User: How can a binder grip a surface that mixes greasy side chains, positive charges and polar strand backbone? The site belongs to a LytTR family transcriptional regulator from Eubacteriales, and the binder is a nanobody.

Target sequence: MKVDIRIDPACGEPAVTITAPALTDEIKALAARLEGGAALVGWDGARAVPLEEADILRCYGEEKGVRVQTPGGVYDLKERLYELEARLDRHAFARISHSEIVNLRKITALDLSLTGTIRITLAGGTVCYASRRYVKKIKEALGL

Starting nanobody: EVQLVESGGGLVQAGGSLRLSCVASGITISKAFMAWYRQPPGNERDWVATIKPLGIIYADSVKGRFTVSRDNAKNTLYLQMNSLEPEDTATYYCWDVKHNIWGQGTLVTVSS

This is the structural model for those sequences.
């Protein structure tokens, strides 16, 4: 992707224009980040609930879409996991499998004795497992 | 050999304060992933707090009353416990996650 920055003293507010041959999921994710990357909206049926990023425990894929777990409950998200991975703070959140992102700040315990996986306990007691291809990156992110 | 030794427990009146210490040997605690747990009499071990490079997280039941800190010069992890309640009565343990090593525990009794 090419980036060209122009400075114009007569310009009012900064603007971003994305020029691409097609509207891909990658371009949609970039546009979402540029529009503010503000609080996510969780869905409890038709009811919209604003979410604070710091309250998120994990995001995970399920047969009917993507869900987010918070201390207040589990909500549906309209975003895909790759969009969430791009949007969430990459220093605080990590992909642990093809279907799951966890908040590293919410980890309360780890079991490192298992072969090919890490058992991760989050605040509130939820247990997750890192898949083999993610183990090394997660250890590095946690200083292990 | 990694060893953890807790101290500072005792009998205290409700509303009082105690500071627990966990002295480490065989590891450097400055960036260690460590936790405090407690086991109330006749009950399972409960999570209290975790300290790691990314920050400190507390159980809801102790948030605002307990504070975890480190003294790197003494290689010691602390748990400052304020506004103690009888429900805080337990044996308190420190845990080093990387090596899966627990201390022997120190008993805290909070009387009403």

Model: It has to cover nonpolar surface without burying polar groups unpaired. Every structure and outcome here comes from a model's prediction of the interface, with nothing measured in a laboratory. Each nanobody mutant is built on and compared with the incumbent, the best design so far. Numbering is sequential along each chain.

User: What does p.Thr50Ala/p.Ile57Val do?

Model: It gives a large predicted loss. In the incumbent's CDR2, Thr50 rests against target Thr108 and hydrogen-bonds to its backbone, while Ile57 meets target Lys106. Both side chains shrink and a hydroxyl disappears, but the mutant has no reliable placement, and neither change can be blamed alone.

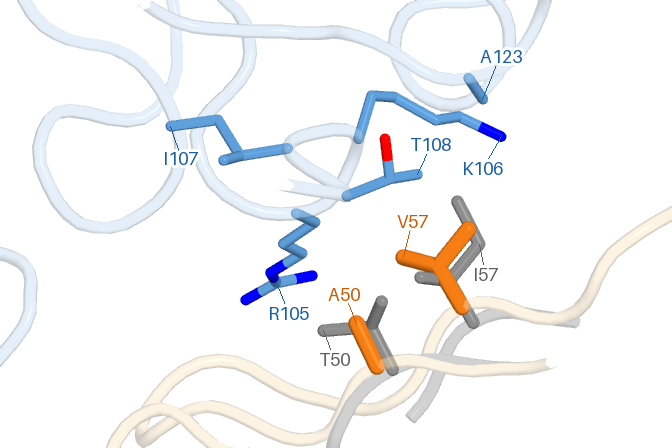
The p.Thr50Ala/p.Ile57Val changes, with old side chains gray, new ones orange, and target residues, including Lys106 and Thr108, blue. Dashes in these pictures mark polar contacts in a single prediction; some don't hold up in repeat predictions, and the text doesn't count them.

User: And p.Ile57Asp?

Model: This is computed to be strongly unfavorable. Aspartate might seem a natural partner for target Lys106, yet no convincing complex emerges. Isoleucine may be using the lysine's hydrocarbon stem, which a short, charged group would cover poorly.

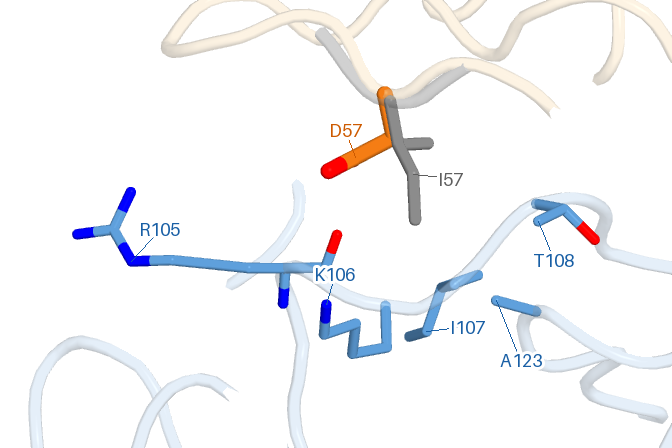
The p.Ile57Asp mutant laid onto the incumbent's pose, near target Lys106 and Thr108.

User: What about p.Lys52Arg/p.Leu54Phe?

Model: A large loss is predicted. Binder Lys52 hydrogen-bonds to the backbone of target Arg105 and Ile107. Binder Leu54 touches target Leu104 and bonds through its own backbone to target Arg105. The bulkier pair may disturb that fit, though the mutant's position is too uncertain to tell.

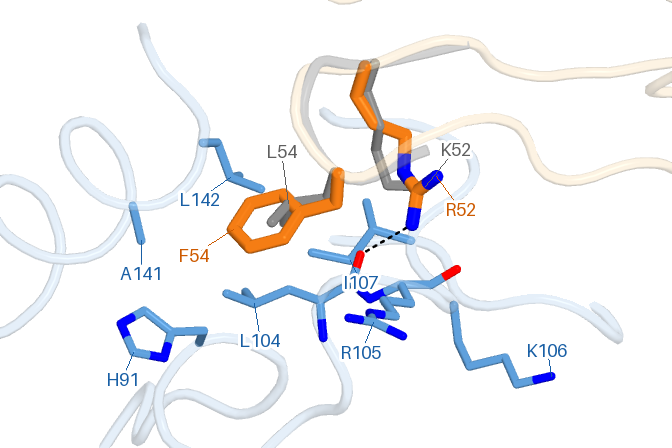
The p.Lys52Arg/p.Leu54Phe changes beside target Leu104, Arg105 and Ile107.

User: How does p.Leu54Trp fare?

Model: It is computed to be highly unfavorable. Leucine's contact with target Leu104 gives way to an unresolved arrangement. Tryptophan is also hydrophobic, so its broad double ring may simply be the wrong shape here.

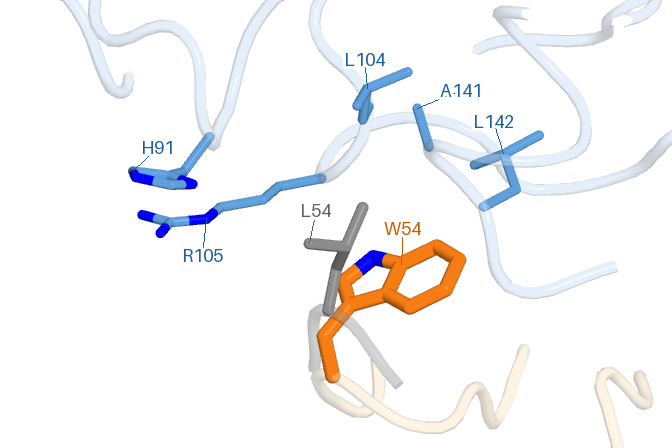
The p.Leu54Trp change near target Leu104, Arg105 and Leu142.

User: What happens with p.Lys52Tyr/p.Lys98Ile?

Model: The pair brings a large predicted loss, with no dependable docking. Tyrosine removes the amine that bonds to the target backbone, while CDR3's Lys98 only grazes target Leu112 and Leu144 beforehand. Their separate effects are unknown.

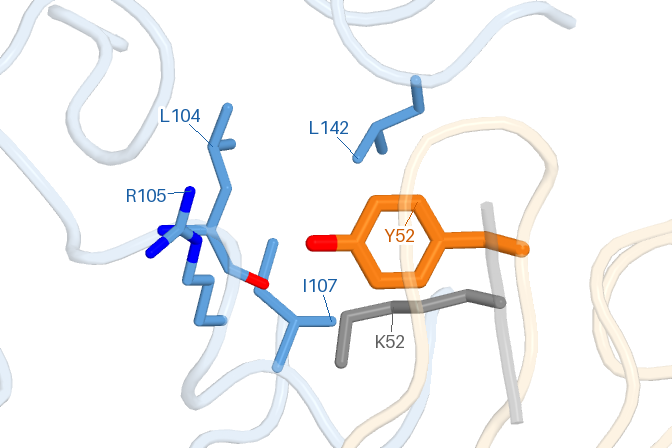
The p.Lys52Tyr change beside target Arg105, Ile107 and Leu142.

User: And p.Ile57Ser?

Model: The predicted loss is large, and the complex is poorly defined. Serine is small and polar, so it probably cannot replace isoleucine against target Lys106. This suggests aspartate's trouble goes beyond charge.

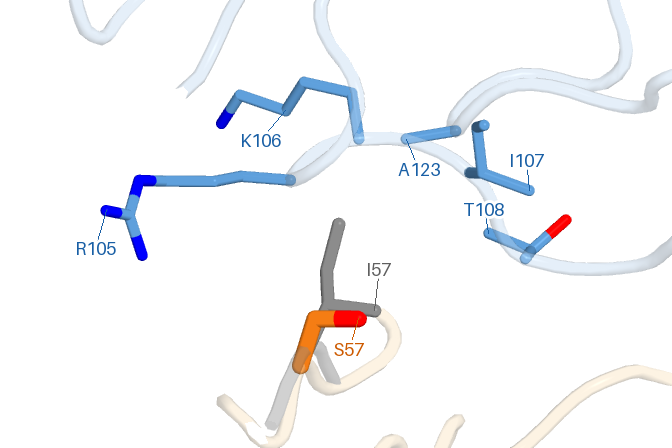
The p.Ile57Ser mutant laid onto the incumbent's pose, near target Lys106 and Ala123.

User: What does p.Val97Asn do?

Model: It yields a predicted gain and becomes the incumbent. In CDR3, Val97 only leans on target Leu110; asparagine keeps that contact and adds a hydrogen bond to the leucine's backbone. Satisfying a polar group on this strand plausibly helps. Elsewhere, binder Phe33 gains contact with target Thr108 and Ala109, and binder Lys52 with target Leu142.

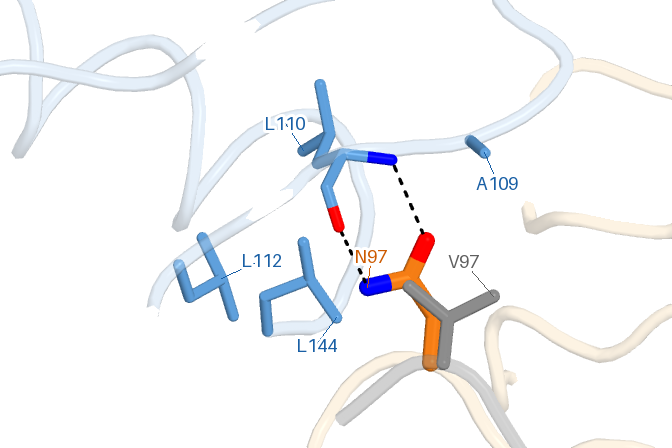
The p.Val97Asn change beside target Ala109 and Leu110.

User: What about p.Pro53Tyr/p.Lys98Ser?

Model: Together they are computed to be strongly unfavorable. Binder Pro53 sits against target Leu142, and binder Lys98 against target Leu144, whereas their replacements merely brush the surface. Binder Phe33 and Lys52 also lose target Leu142, so uncovering this hydrophobic patch is a likely cause.

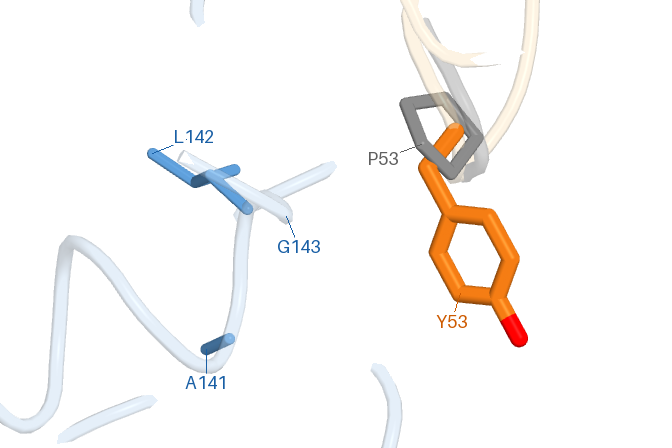
The p.Pro53Tyr change near target Ala141, Leu142 and Gly143.

User: How does p.Leu54Phe/p.Asn97Ala compare?

Model: It is predicted to be about neutral, so the incumbent stays. Phe54 lies against target Leu104, Arg105 and Leu142, without leucine's backbone hydrogen bond. Ala97 gives up target Leu110 and only skims target Leu112, and binder Lys52 loses target Leu142. Broader packing by the ring may offset these losses.

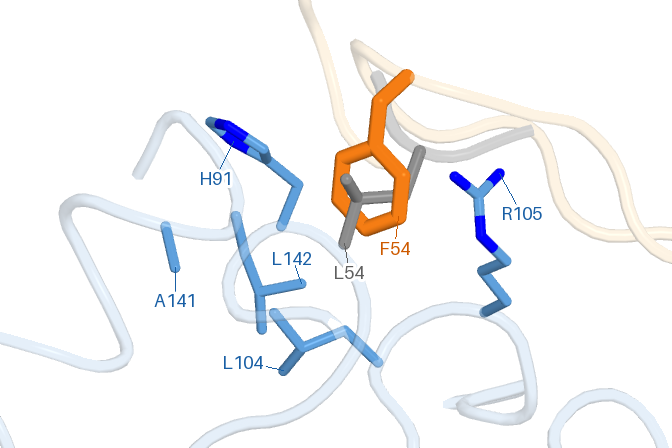
The p.Leu54Phe change among target Leu104, Arg105 and Leu142.

User: And p.Thr50Ser?

Model: That is a predicted loss. Serine keeps both the backbone hydrogen bond and the contact with target Thr108, and binder Pro53 even gains target Gly143, so the contacts do not explain it. Threonine's methyl group might help orient the hydroxyl.

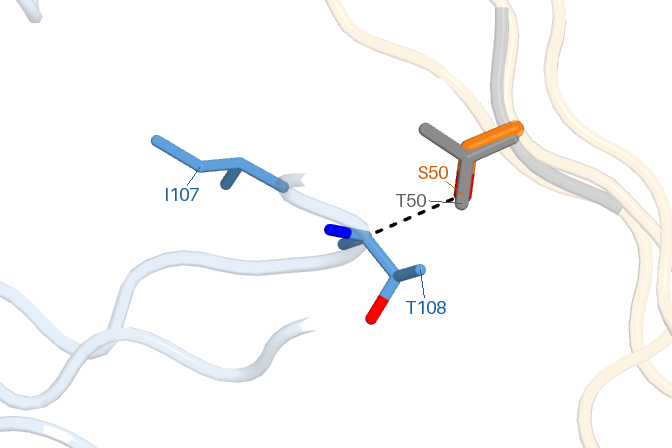
The p.Thr50Ser change beside target Ile107 and Thr108.

User: What comes of p.Ile57Tyr/p.Lys98Ser?

Model: A large predicted loss follows, with no trustworthy binding geometry. The incumbent's Ile57 touches target Lys106 and Ala123, and its Lys98 touches target Leu144. Tyrosine may be too bulky, serine too short, or both.

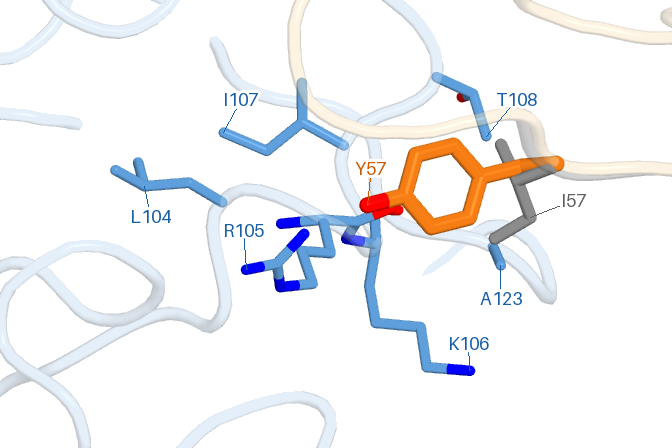
The p.Ile57Tyr change laid onto the incumbent's pose, near target Lys106 and Ala123.

User: What about p.Asn97Ile/p.Lys98Val?

Model: This mutant is computed to be very unfavorable, and its placement is uncertain. It removes the amide bonded to target Leu110 and the long chain reaching target Leu144. Two neighboring beta-branched residues might also constrain CDR3.

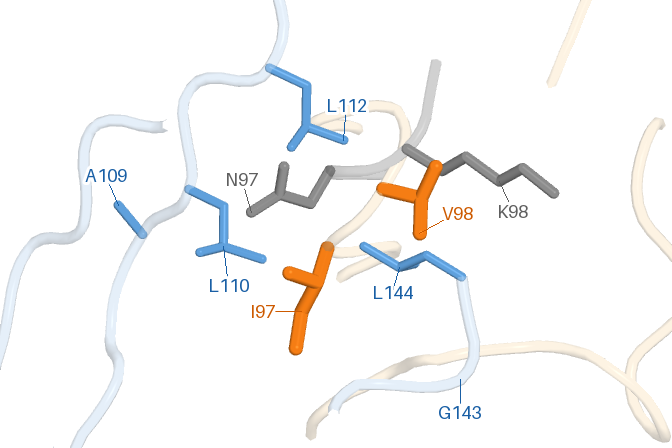
The p.Asn97Ile/p.Lys98Val changes near target Leu110, Leu112 and Leu144.

User: And p.Asn97Asp?

Model: The result is a large predicted loss, without a credible complex. Aspartate resembles asparagine in shape, but probably pays heavily for bringing a negative charge beside target Leu110. Losing the hydrogen bond seems an insufficient explanation, since the earlier alanine mutant also lacks it.

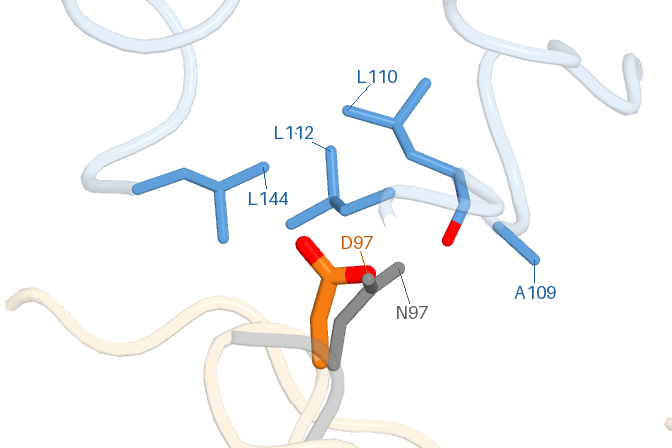
The p.Asn97Asp mutant laid onto the incumbent's pose, near target Leu110 and Leu112.

User: How does p.Lys52Thr/p.Asn97Ala fare?

Model: It is computed to be favorable, and both changes pass into the new incumbent. Thr52 keeps contact with target Leu142 but drops lysine's bonds to the backbone of target Arg105 and Ile107. Ala97 loses the bond to target Leu110 and lightly touches target Leu112 and Leu144. These contacts do not account for the gain. Smaller residues may cost less to desolvate and immobilize, but neither change is tested alone.

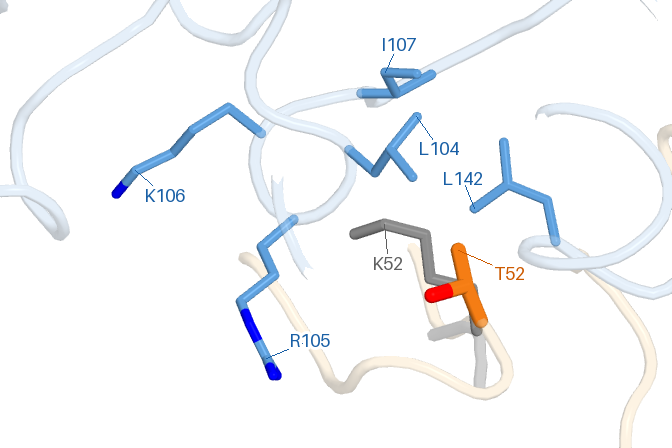
The p.Lys52Thr change beside target Arg105, Ile107 and Leu142.

User: What does p.Thr50Leu/p.Thr52Trp do?

Model: It produces a large predicted loss. Leucine lacks the hydroxyl that bonds to target Thr108, and tryptophan puts a large ring where threonine meets target Leu142. Crowding is plausible, though there is no reliable pose to confirm it.

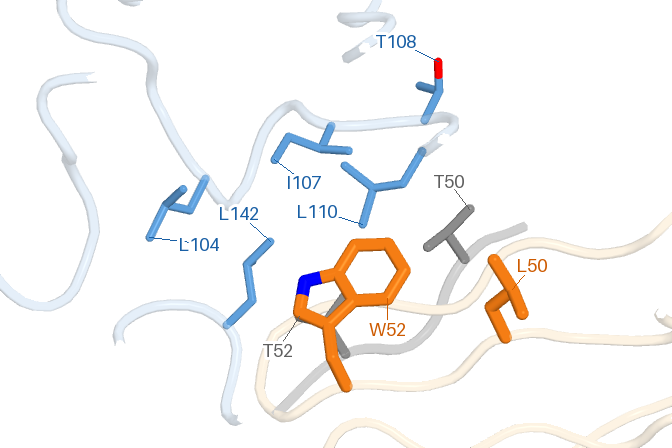
The p.Thr50Leu/p.Thr52Trp changes near target Ile107, Thr108 and Leu142.

User: Which design comes out best?

Model: The one carrying p.Lys52Thr/p.Val97Ala relative to the start. It shows a large predicted gain overall and a confidently modelled interface.

Its sequence: EVQLVESGGGLVQAGGSLRLSCVASGITISKAFMAWYRQPPGNERDWVATITPLGIIYADSVKGRFTVSRDNAKNTLYLQMNSLEPEDTATYYCWDAKHNIWGQGTLVTVSS

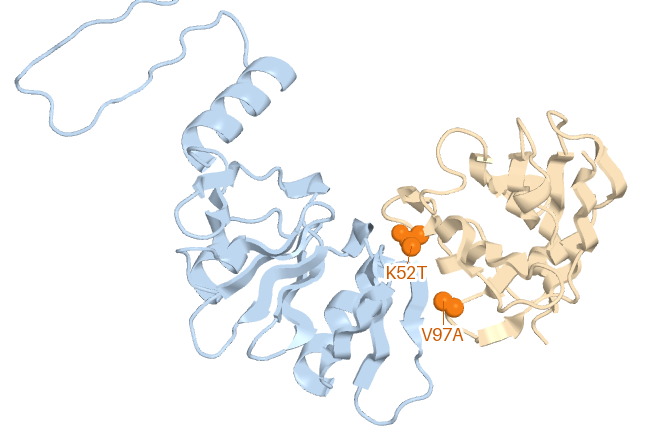
The whole complex, with the target pale blue, the binder pale orange, and binder Thr52 and Ala97 as orange spheres.

User: So what does this target want from a binder?

Model: The predictions favor close nonpolar packing with a few backbone hydrogen bonds. Binder Phe33 spans target Ile107 through Leu110 and reaches Leu142, while binder Trp47 and Trp95 cover target Thr108 and Ala109, respectively, although no mutant probes these aromatics.

In CDR2, they favor threonine at 50 for the backbone of target Thr108, isoleucine at 57 against target Lys106, and compact Thr52 and Pro53 against target Leu142. Leucine suits binder position 54, with phenylalanine tolerated in one pairing. In CDR3, they favor a small, uncharged residue at 97, either asparagine or alanine paired with Thr52, and keeping Lys98 against target Leu144, though that lysine is never changed alone.

They disfavor aspartate at binder positions 57 and 97, serine at 50 and 57, tryptophan at 54, and every tested combination that puts arginine or an aromatic ring at 52.